How does a small protein hold on to a surface that mixes exposed backbone, oily side chains and charges of both signs? Backbone needs hydrogen-bond partners, nonpolar groups need a close fit, and charged groups give up their water reluctantly. A site on the molybdopterin synthase catalytic subunit from Methanofollis poses all three problems at once.

The target's sequence is: MEENIMVGITHDAIDPSAPMKSRSAALAGSVVTYVGRVRAEEGSTGLSIETDVEQATDTLASIRDEAVRRYGLSCADVVHRVGEVDVGDVVLLVATGAPERDVAFEACEYIVNAVKEEKIVRKQPLLAV

The starting design, a 63-residue minibinder, is: RSLKYMELIAYVLDNGKEYEITMDENGEIIIRGGDEDEDEDFIERMIEFVERMIKKDDDDDFF

Computed backbone of the complex, before any changes:
């Protein structure tokens, strides 16, 4: 298990504080972390999120690698949770580290946009029955 | 408690300073951390970042 890079799919709860403990983050000028959570929808208590784990992991890695190259990042983490999740649970964690803060912000936004555009997961509301 | 349940939506570490960005039950963005005399431009940058990310969630996904 590699502790310096978090890229992939998990069925476990995501700890949003994990990126700020990285040694690479301590050496970056700035680290920006976005915490994507399940939002309330009418009639829904949460989501069922499914994916092809190997394909999604490869896609997330490709997005992360391109961001590192394009922005000169010192670190980039991209973790997406799948399975049954409740409103308020963390489902996407994206962290980017760079010498300058504006670069870290731009790279984080780039990764989040790319992940959403790739549509690597399918989401269905969990209905209260 | 509402702030606890609308917890961290972004976290920023910049030049050794930590900032936690949360949203309260009214949809207000709250930034905590750093120094009390932090640069207003940087505070605004963090707010703009979060607002853009939230807008994207409203368009076709949760986050």
């Amino acid at each position: 298990m590699e502790e310096n890079i978090m890229v992939g799919i998990t069925h476990d709860a995501i700890d949003p504080s994990a990126p700020m403990k990285s040694r690479s983050a301590a050496l970056a000028g700035s680290v920006v972390t976005y915490v994507g959570r399940v939002r309330a929808e009418e009639g829904s208590t949460g989501l069922s999120i499914e994916t092809d784990v190997e394909q999604a992991t490869d896609t997330l890695a490709s997005i992360r690698d391109e961001a590192v190259r394009r922005y000169g990042l010192s670190c980039a983490d991209v973790v997406h949770r799948v399975g049954e999740v409740d409103v308020g649970d963390v489902v996407l964690l994206v962290a980017t580290g760079a010498p300058e803060r504006d670069v870290a912000f731009e790279a984080c936004e780039y990764i989040v946009n790319a992940v959403k555009e790739e549509k690597i997961v399918r989401k269905q509301p969990l209905l209260a029955v | 408690r509402s702030l606890k349940y609308m917890e961290l939506i972004a976290y920023v570490l910049d030049n050794g300073k930590e900032y936690e960005i949360t949203m309260d039950e009214n949809g207000e963005i709250i930034i905590r951390g750093g120094d009390e005399d932090e640069d207003e431009d940087f505070i605004e940058r963090m707010i703009e970042f979060v607002e853009r990310m939230i807008k994207k969630d409203d368009d076709d996904d949760f986050f």

Every structure and binding effect described here is a prediction, and nothing has been measured.

At the start, the binder's first strand pairs with the target's backbone along V31, T33 and V35. Its helix lies across target F105 and E109, and its acidic tail, ending in two phenylalanines, reaches toward target K123. Each trial makes one or more substitutions in the best design so far.

## Trial 1: Position 42

What does F42L, in the binder's helix, do? It is predicted to strengthen binding and is carried forward. Leucine rests against target R101 and F105, just as phenylalanine did. Farther along the helix, binder R45 switches its salt bridge from target D102 to E109, and binder F49 also reaches E109. The smaller nonpolar side chain may let the helix settle more comfortably.

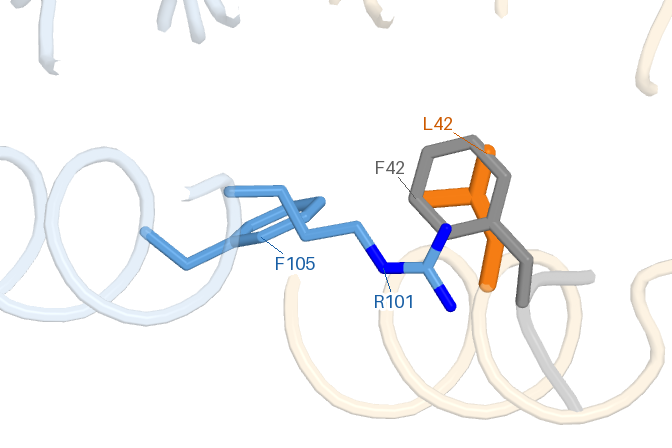
F42L beside target R101 and F105, with the old side chain gray, the new one orange and target residues blue. Only one of the repeated predictions is pictured each time, with dashes for its possible hydrogen bonds; some don't hold up in repeat predictions, and the text doesn't count them.

## Trial 2: Strand and tail

How do E7R and Y11I in the first strand fare with D57N in the tail? Predicted affinity is about the same, so none is kept. Binder positions 7 and 57 give up salt bridges to target R37 and R39, respectively, while I11 adds contact with target P16. Nonpolar gains may offset the lost charge pairs.

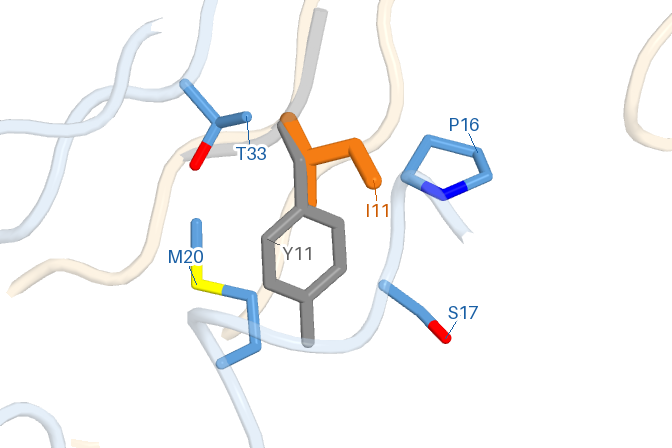
Y11I with target P16, S17, M20 and T33.

## Trial 3: An amide in the helix

What if the new leucine turns polar, with L42N? The design underperforms in silico, and leucine stays. Asparagine hydrogen-bonds to target R101 but loses target F105, and the binder shifts. Since the two side chains are similar in size, the likely lesson is that this aromatic ring prefers a nonpolar neighbor.

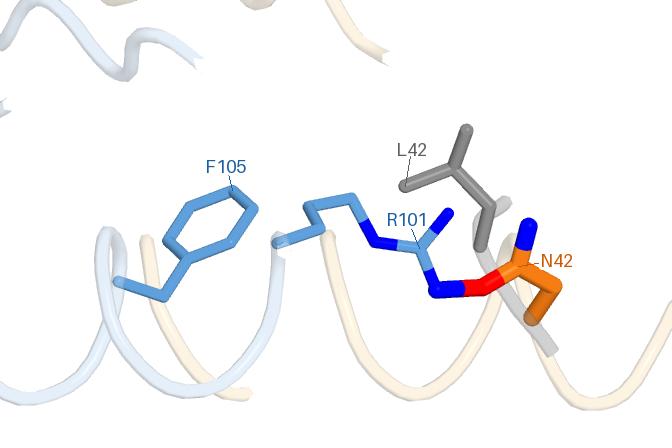
L42N next to target R101 and F105.

## Trial 4: Position 11

Does Y11I matter on its own? It is predicted to be harmless, but brings no clear gain and is set aside. Like tyrosine, isoleucine touches target M20 and pairs with the backbone of target T33. That hydrogen bond uses only main-chain atoms, which may explain why the ring is dispensable.

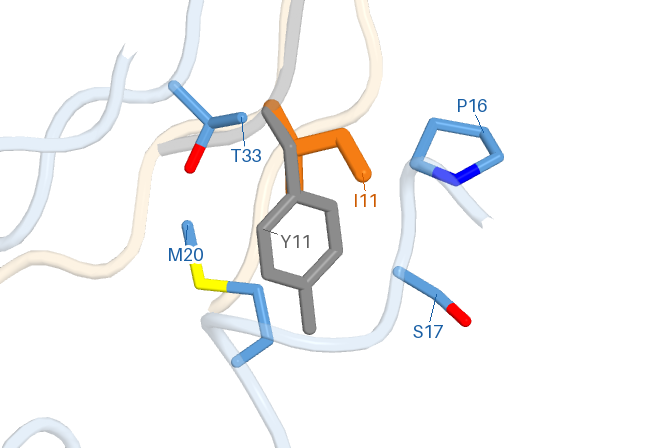
Y11I alone, among target P16, S17, M20 and T33.

## Trial 5: Lysine, methionine and glycine

What happens with L8K in the strand plus F49M and R52G in the helix? Predicted affinity decreases, and the set is dropped. Binder K8 loses leucine's contact with target P16. Methionine still meets target V32, F105 and E109, but misses Y34 and C108, which phenylalanine reached. Glycine removes a marginal contact with target E109 and tends to destabilize helices. Any of the three could be responsible.

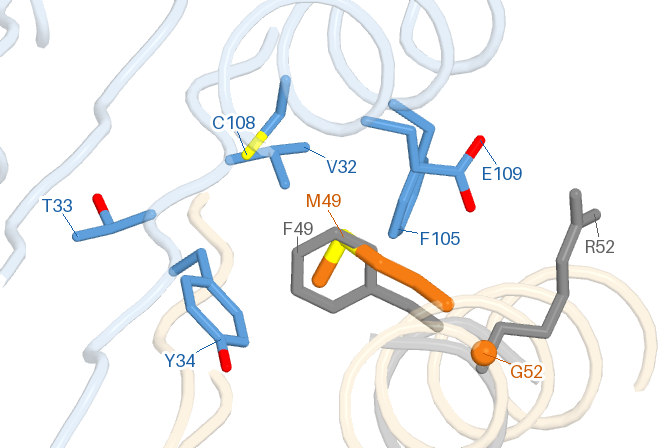
F49M and R52G with target V32, T33, Y34, F105, C108 and E109.

## Trial 6: Two strands and the tail

Does Y11I behave differently alongside I21V and F62Y? The trio performs about level in silico and is not adopted. Binder position 21, in the second strand, has no lasting target contact with either side chain. In the tail, Y62 firms up a glancing contact with target K123, while I11 adds target P16 and S17. Extra contact need not mean higher predicted affinity.

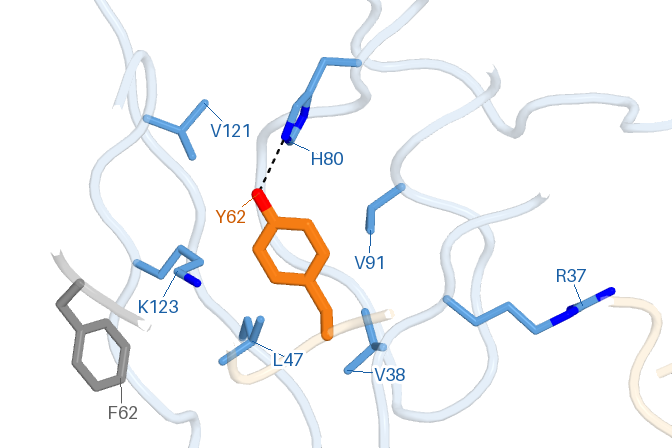
F62Y, with the old binder overlaid on the new pose, near target R37, V38, L47, H80, V91, V121 and K123.

## Trial 7: Moving isoleucines

What about Y11I with I54K in the helix and D57I in the tail? Predicted binding hardly moves, so nothing is kept. Binder K54 loses isoleucine's contact with target Y34, and I57 leans against target R39 where aspartate formed a salt bridge. Neither old interaction looks essential, although I11 reaching target P16 could mask a cost.

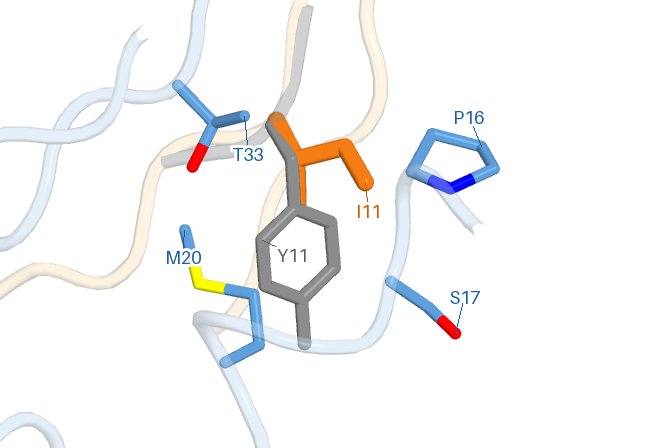
Y11I against target P16, S17, M20 and T33.

## Trial 8: A charge and a hydroxyl

How does the combination E7R, Y11I and F62Y compare? By the model, it is about as likely to bind as the best design so far, which stands. Binder Y62 hydrogen-bonds to target H80 and nestles against K116 and V121. Meanwhile, R7 puts a positive charge near target R37, replacing a salt bridge with likely repulsion. The effects may cancel.

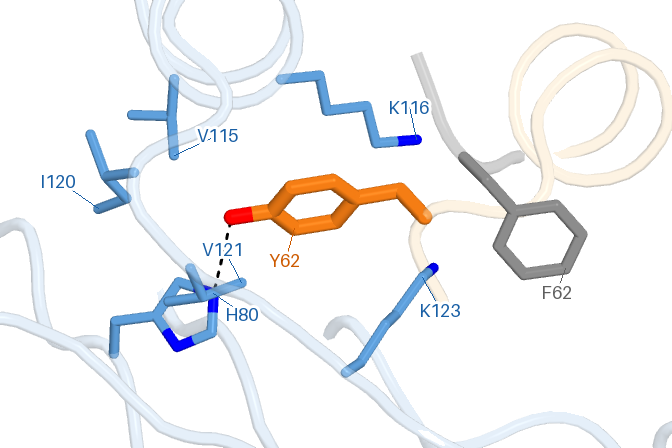
F62Y, with the old binder overlaid on the new pose, among target H80, V115, K116, I120, V121 and K123.

## Trial 9: Basic side chains

And if E7R and Y11I come with R52K in the helix? Predicted affinity is essentially unchanged, and the set is left behind. Binder K52 forms a salt bridge with target E109, which arginine only grazed, while R7 loses glutamate's bridge to target R37. This looks like trading one charge pair for another.

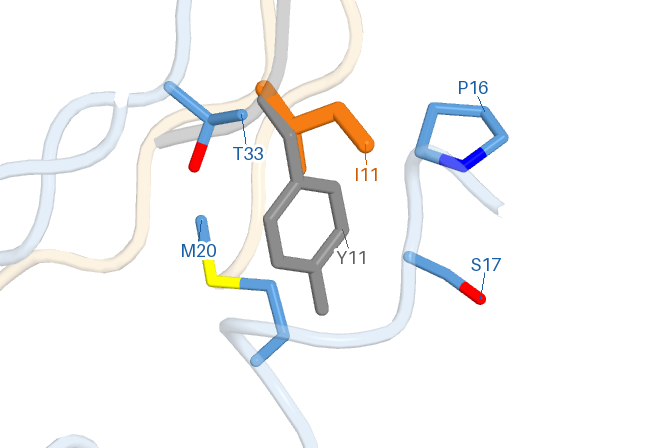
Y11I and nearby target P16, S17, M20 and T33.

## Trial 10: Larger rings

What comes of adding aromatic bulk through L8W, N15Y and F49W? Together they are predicted to be harmful and are discarded. Binder W8 loses target P16, while Y15, just past the strand, adds contact with target A28. W49 keeps most of phenylalanine's neighbors and hydrogen-bonds to the backbone of target F105, but loses E109. The rings may fit awkwardly, though no single one can be blamed.

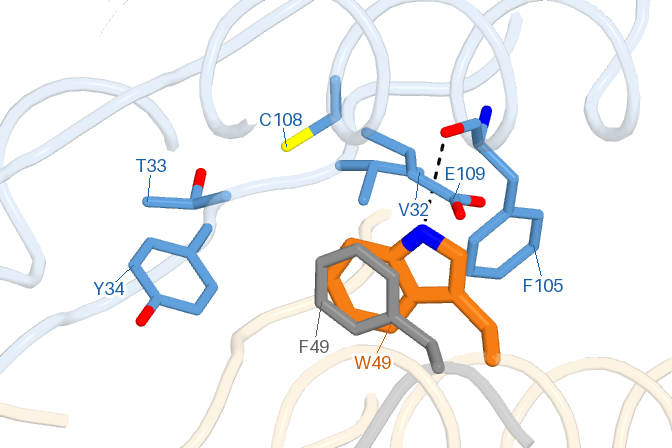
F49W with target V32, T33, Y34, F105, C108 and E109.

## Trial 11: Position 57

What does D57N do by itself? It is predicted to be harmless, without enough benefit to replace the best design so far. The neutral amide exchanges a salt bridge with target R39 for a hydrogen bond with target Y34, suggesting that this tail position does not need its charge.

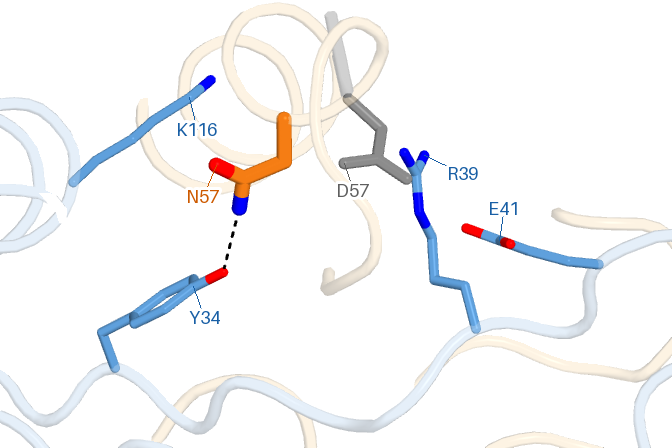
D57N near target Y34, R39, E41 and K116.

## Trial 12: The tip of the tail

Does F63Y change anything? Predicted affinity stays about level, so phenylalanine remains. Where F63 had no settled contact, tyrosine lies among target residues including V91, L92 and K116, and hydrogen-bonds to target H80. These contacts do not explain the flat outcome.

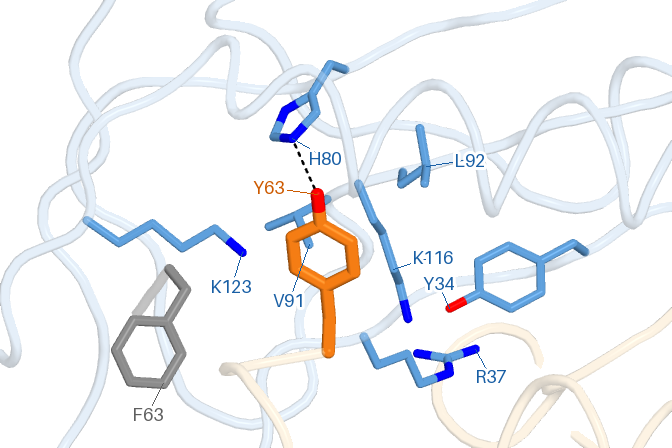
F63Y, with the old binder overlaid on the new pose, among target Y34, R37, H80, V91, L92, K116 and K123.

## Trial 13: Histidine in the tail

How does the neighboring substitution F62H fare? It makes little difference in silico and is not retained. Phenylalanine only brushed target K123, and the smaller, more polar histidine finds no regular partner. There was probably little to lose in this arrangement of the tail.

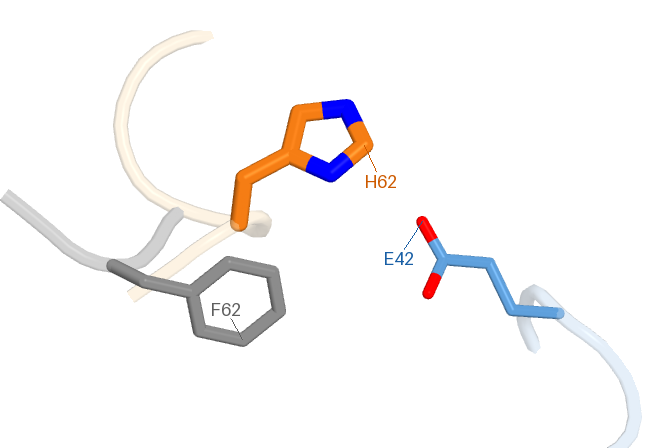
F62H, with the old binder overlaid on the new pose, and target E42.

## Trial 14: Glutamines and a tyrosine

What follows from L8Q in the strand with K55Y and D60Q after the helix? Predicted binding is much the same, and none is kept. Binder Q8 loses target P16 but preserves the backbone hydrogen bond to target R37. Binder Y55 stays clear of the interface, and Q60 hydrogen-bonds to target K123. Binder Y11 now covers P16, perhaps standing in for the leucine.

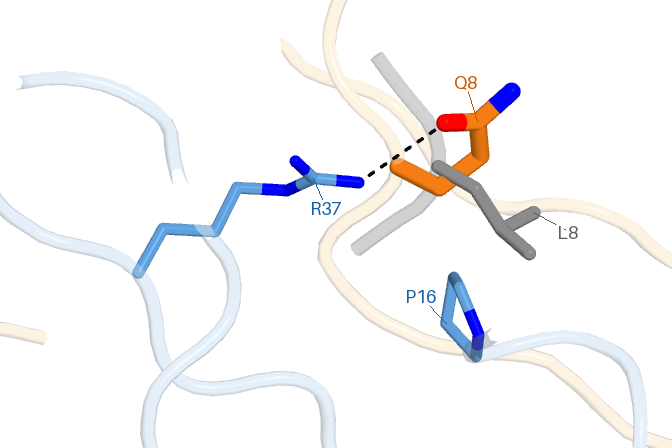
L8Q beside target P16 and R37.

## Trial 15: Familiar substitutions together

What happens when Y11I, D57N and F62Y are combined? The design outperforms the best so far in silico, and all three are carried forward. Binder I11 adds target S17, while N57 lets go of target R39. Binder Y62 now pairs with the backbone of R39, tucks among target L47, I49, H80, V121 and K123, and hydrogen-bonds to H80. Binder F63 gains target G36 and L92.

Y11I and D57N were each neutral alone, as were the earlier sets containing F62Y, so the credit goes to the combination. Releasing the salt bridge at position 57 may free the tail to seat both rings.

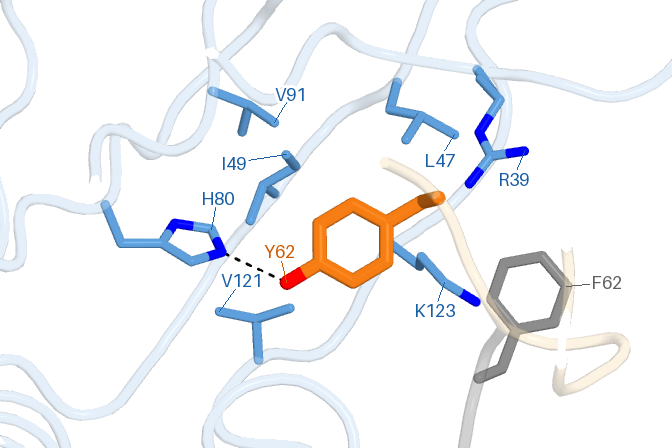
F62Y, with the old binder overlaid on the new pose, among target R39, L47, I49, H80, V91, V121 and K123.

## Trial 16: Strand and helix

How does I9M in the strand fare with L42F and M46R in the helix? Predicted affinity decreases sharply, and the set is rejected. Binder M9 still pairs with target V35, and F42 and R46 still touch target F105, although salt bridges to target R37 and R101 are lost elsewhere. L42F undoes an earlier predicted gain, and M46R brings charge to a nonpolar contact. Both are plausible costs, but this trial cannot separate the three substitutions.

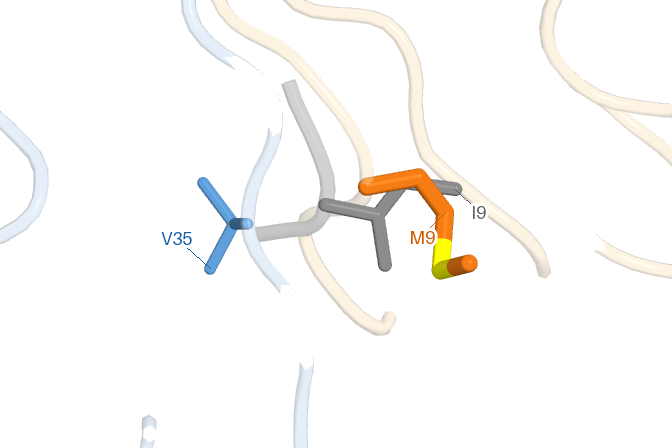
I9M alongside target V35.

## Trial 17: Position 49

What does F49V do alone? It is predicted to weaken binding greatly, so phenylalanine stays. From the helix, the ring spanned target V32, Y34, F105, C108 and E109, whereas valine reaches only F105. Being nonpolar is apparently not enough: this side chain seems to need the reach to bridge the target's strand and helix. Valine's low helix propensity may add to the cost.

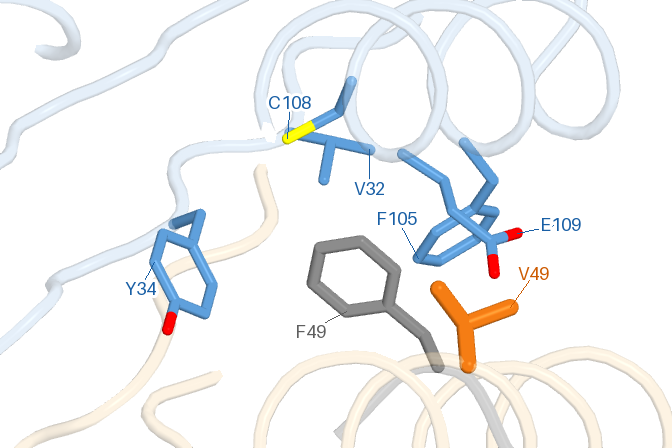
F49V with target V32, Y34, F105, C108 and E109.

## Trial 18: Along the first strand

What if the strand takes I9M, I11H and V12T together? The design is far less likely to bind, by the model, and is dropped. The binder shifts, and position 9 pairs with target Y34 instead of V35. Binder H11 keeps target M20 and T33 but loses S17, while T12 only skims target V32 and F105, where valine sat snugly. Added polarity may upset the strand's alignment, though no substitution is tested alone.

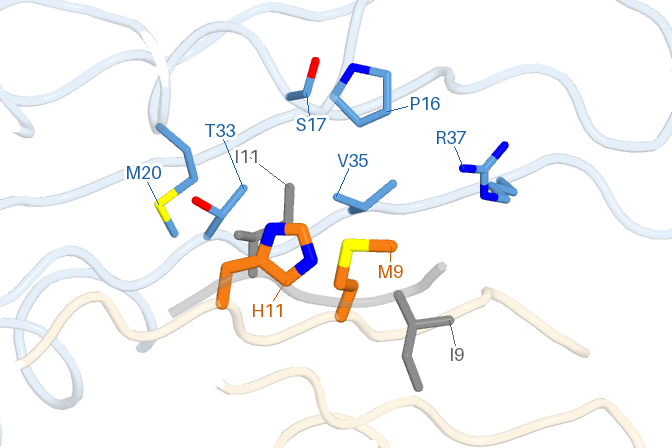
I11H and I9M with target P16, S17, M20, T33, V35 and R37.

## What this target wants

The best design overall comes from trial 15. It carries Y11I, F42L, D57N and F62Y, has a confidently modelled interface, and far outperforms the starting design in silico.

Its sequence is: RSLKYMELIAIVLDNGKEYEITMDENGEIIIRGGDEDEDEDLIERMIEFVERMIKKNDDDDYF

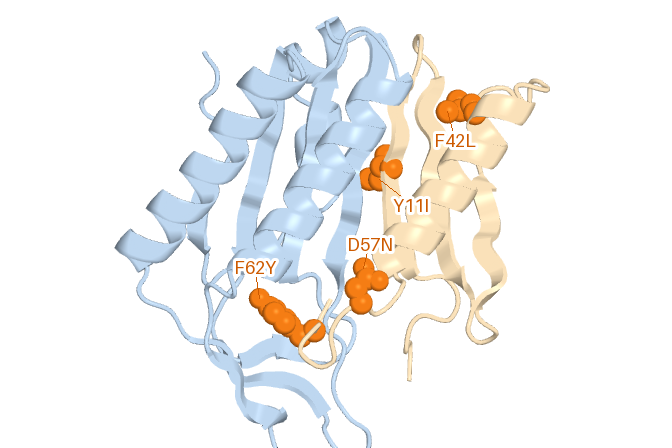
The final complex, with the target pale blue, the binder pale orange and side chains that differ from the start as orange spheres.

The predictions favor a binder strand paired with the target's backbone from G29 to R37, with a nonpolar residue such as valine at binder position 12. Positions 7 and 8 tolerate some change, and position 11 accepts tyrosine or isoleucine.

In the helix, they favor nonpolar cover for target F105: leucine at binder position 42, methionine at 46 and, most clearly, phenylalanine at 49. Around that core, binder D14 and D39 pair with target R101, and binder R45 and R52 with target E109. In the tail, the favored arrangement seats binder Y62 by target H80 and F63 by target L92, with a benefit seen only alongside I11 and N57.

The predictions argue against a polar amide at binder position 42 and a small side chain at 49. Less directly, since the substitutions came in groups, they also disfavor charge at 46, a more polar strand around 11 and 12, and extra aromatic bulk at 8, 15 and 49.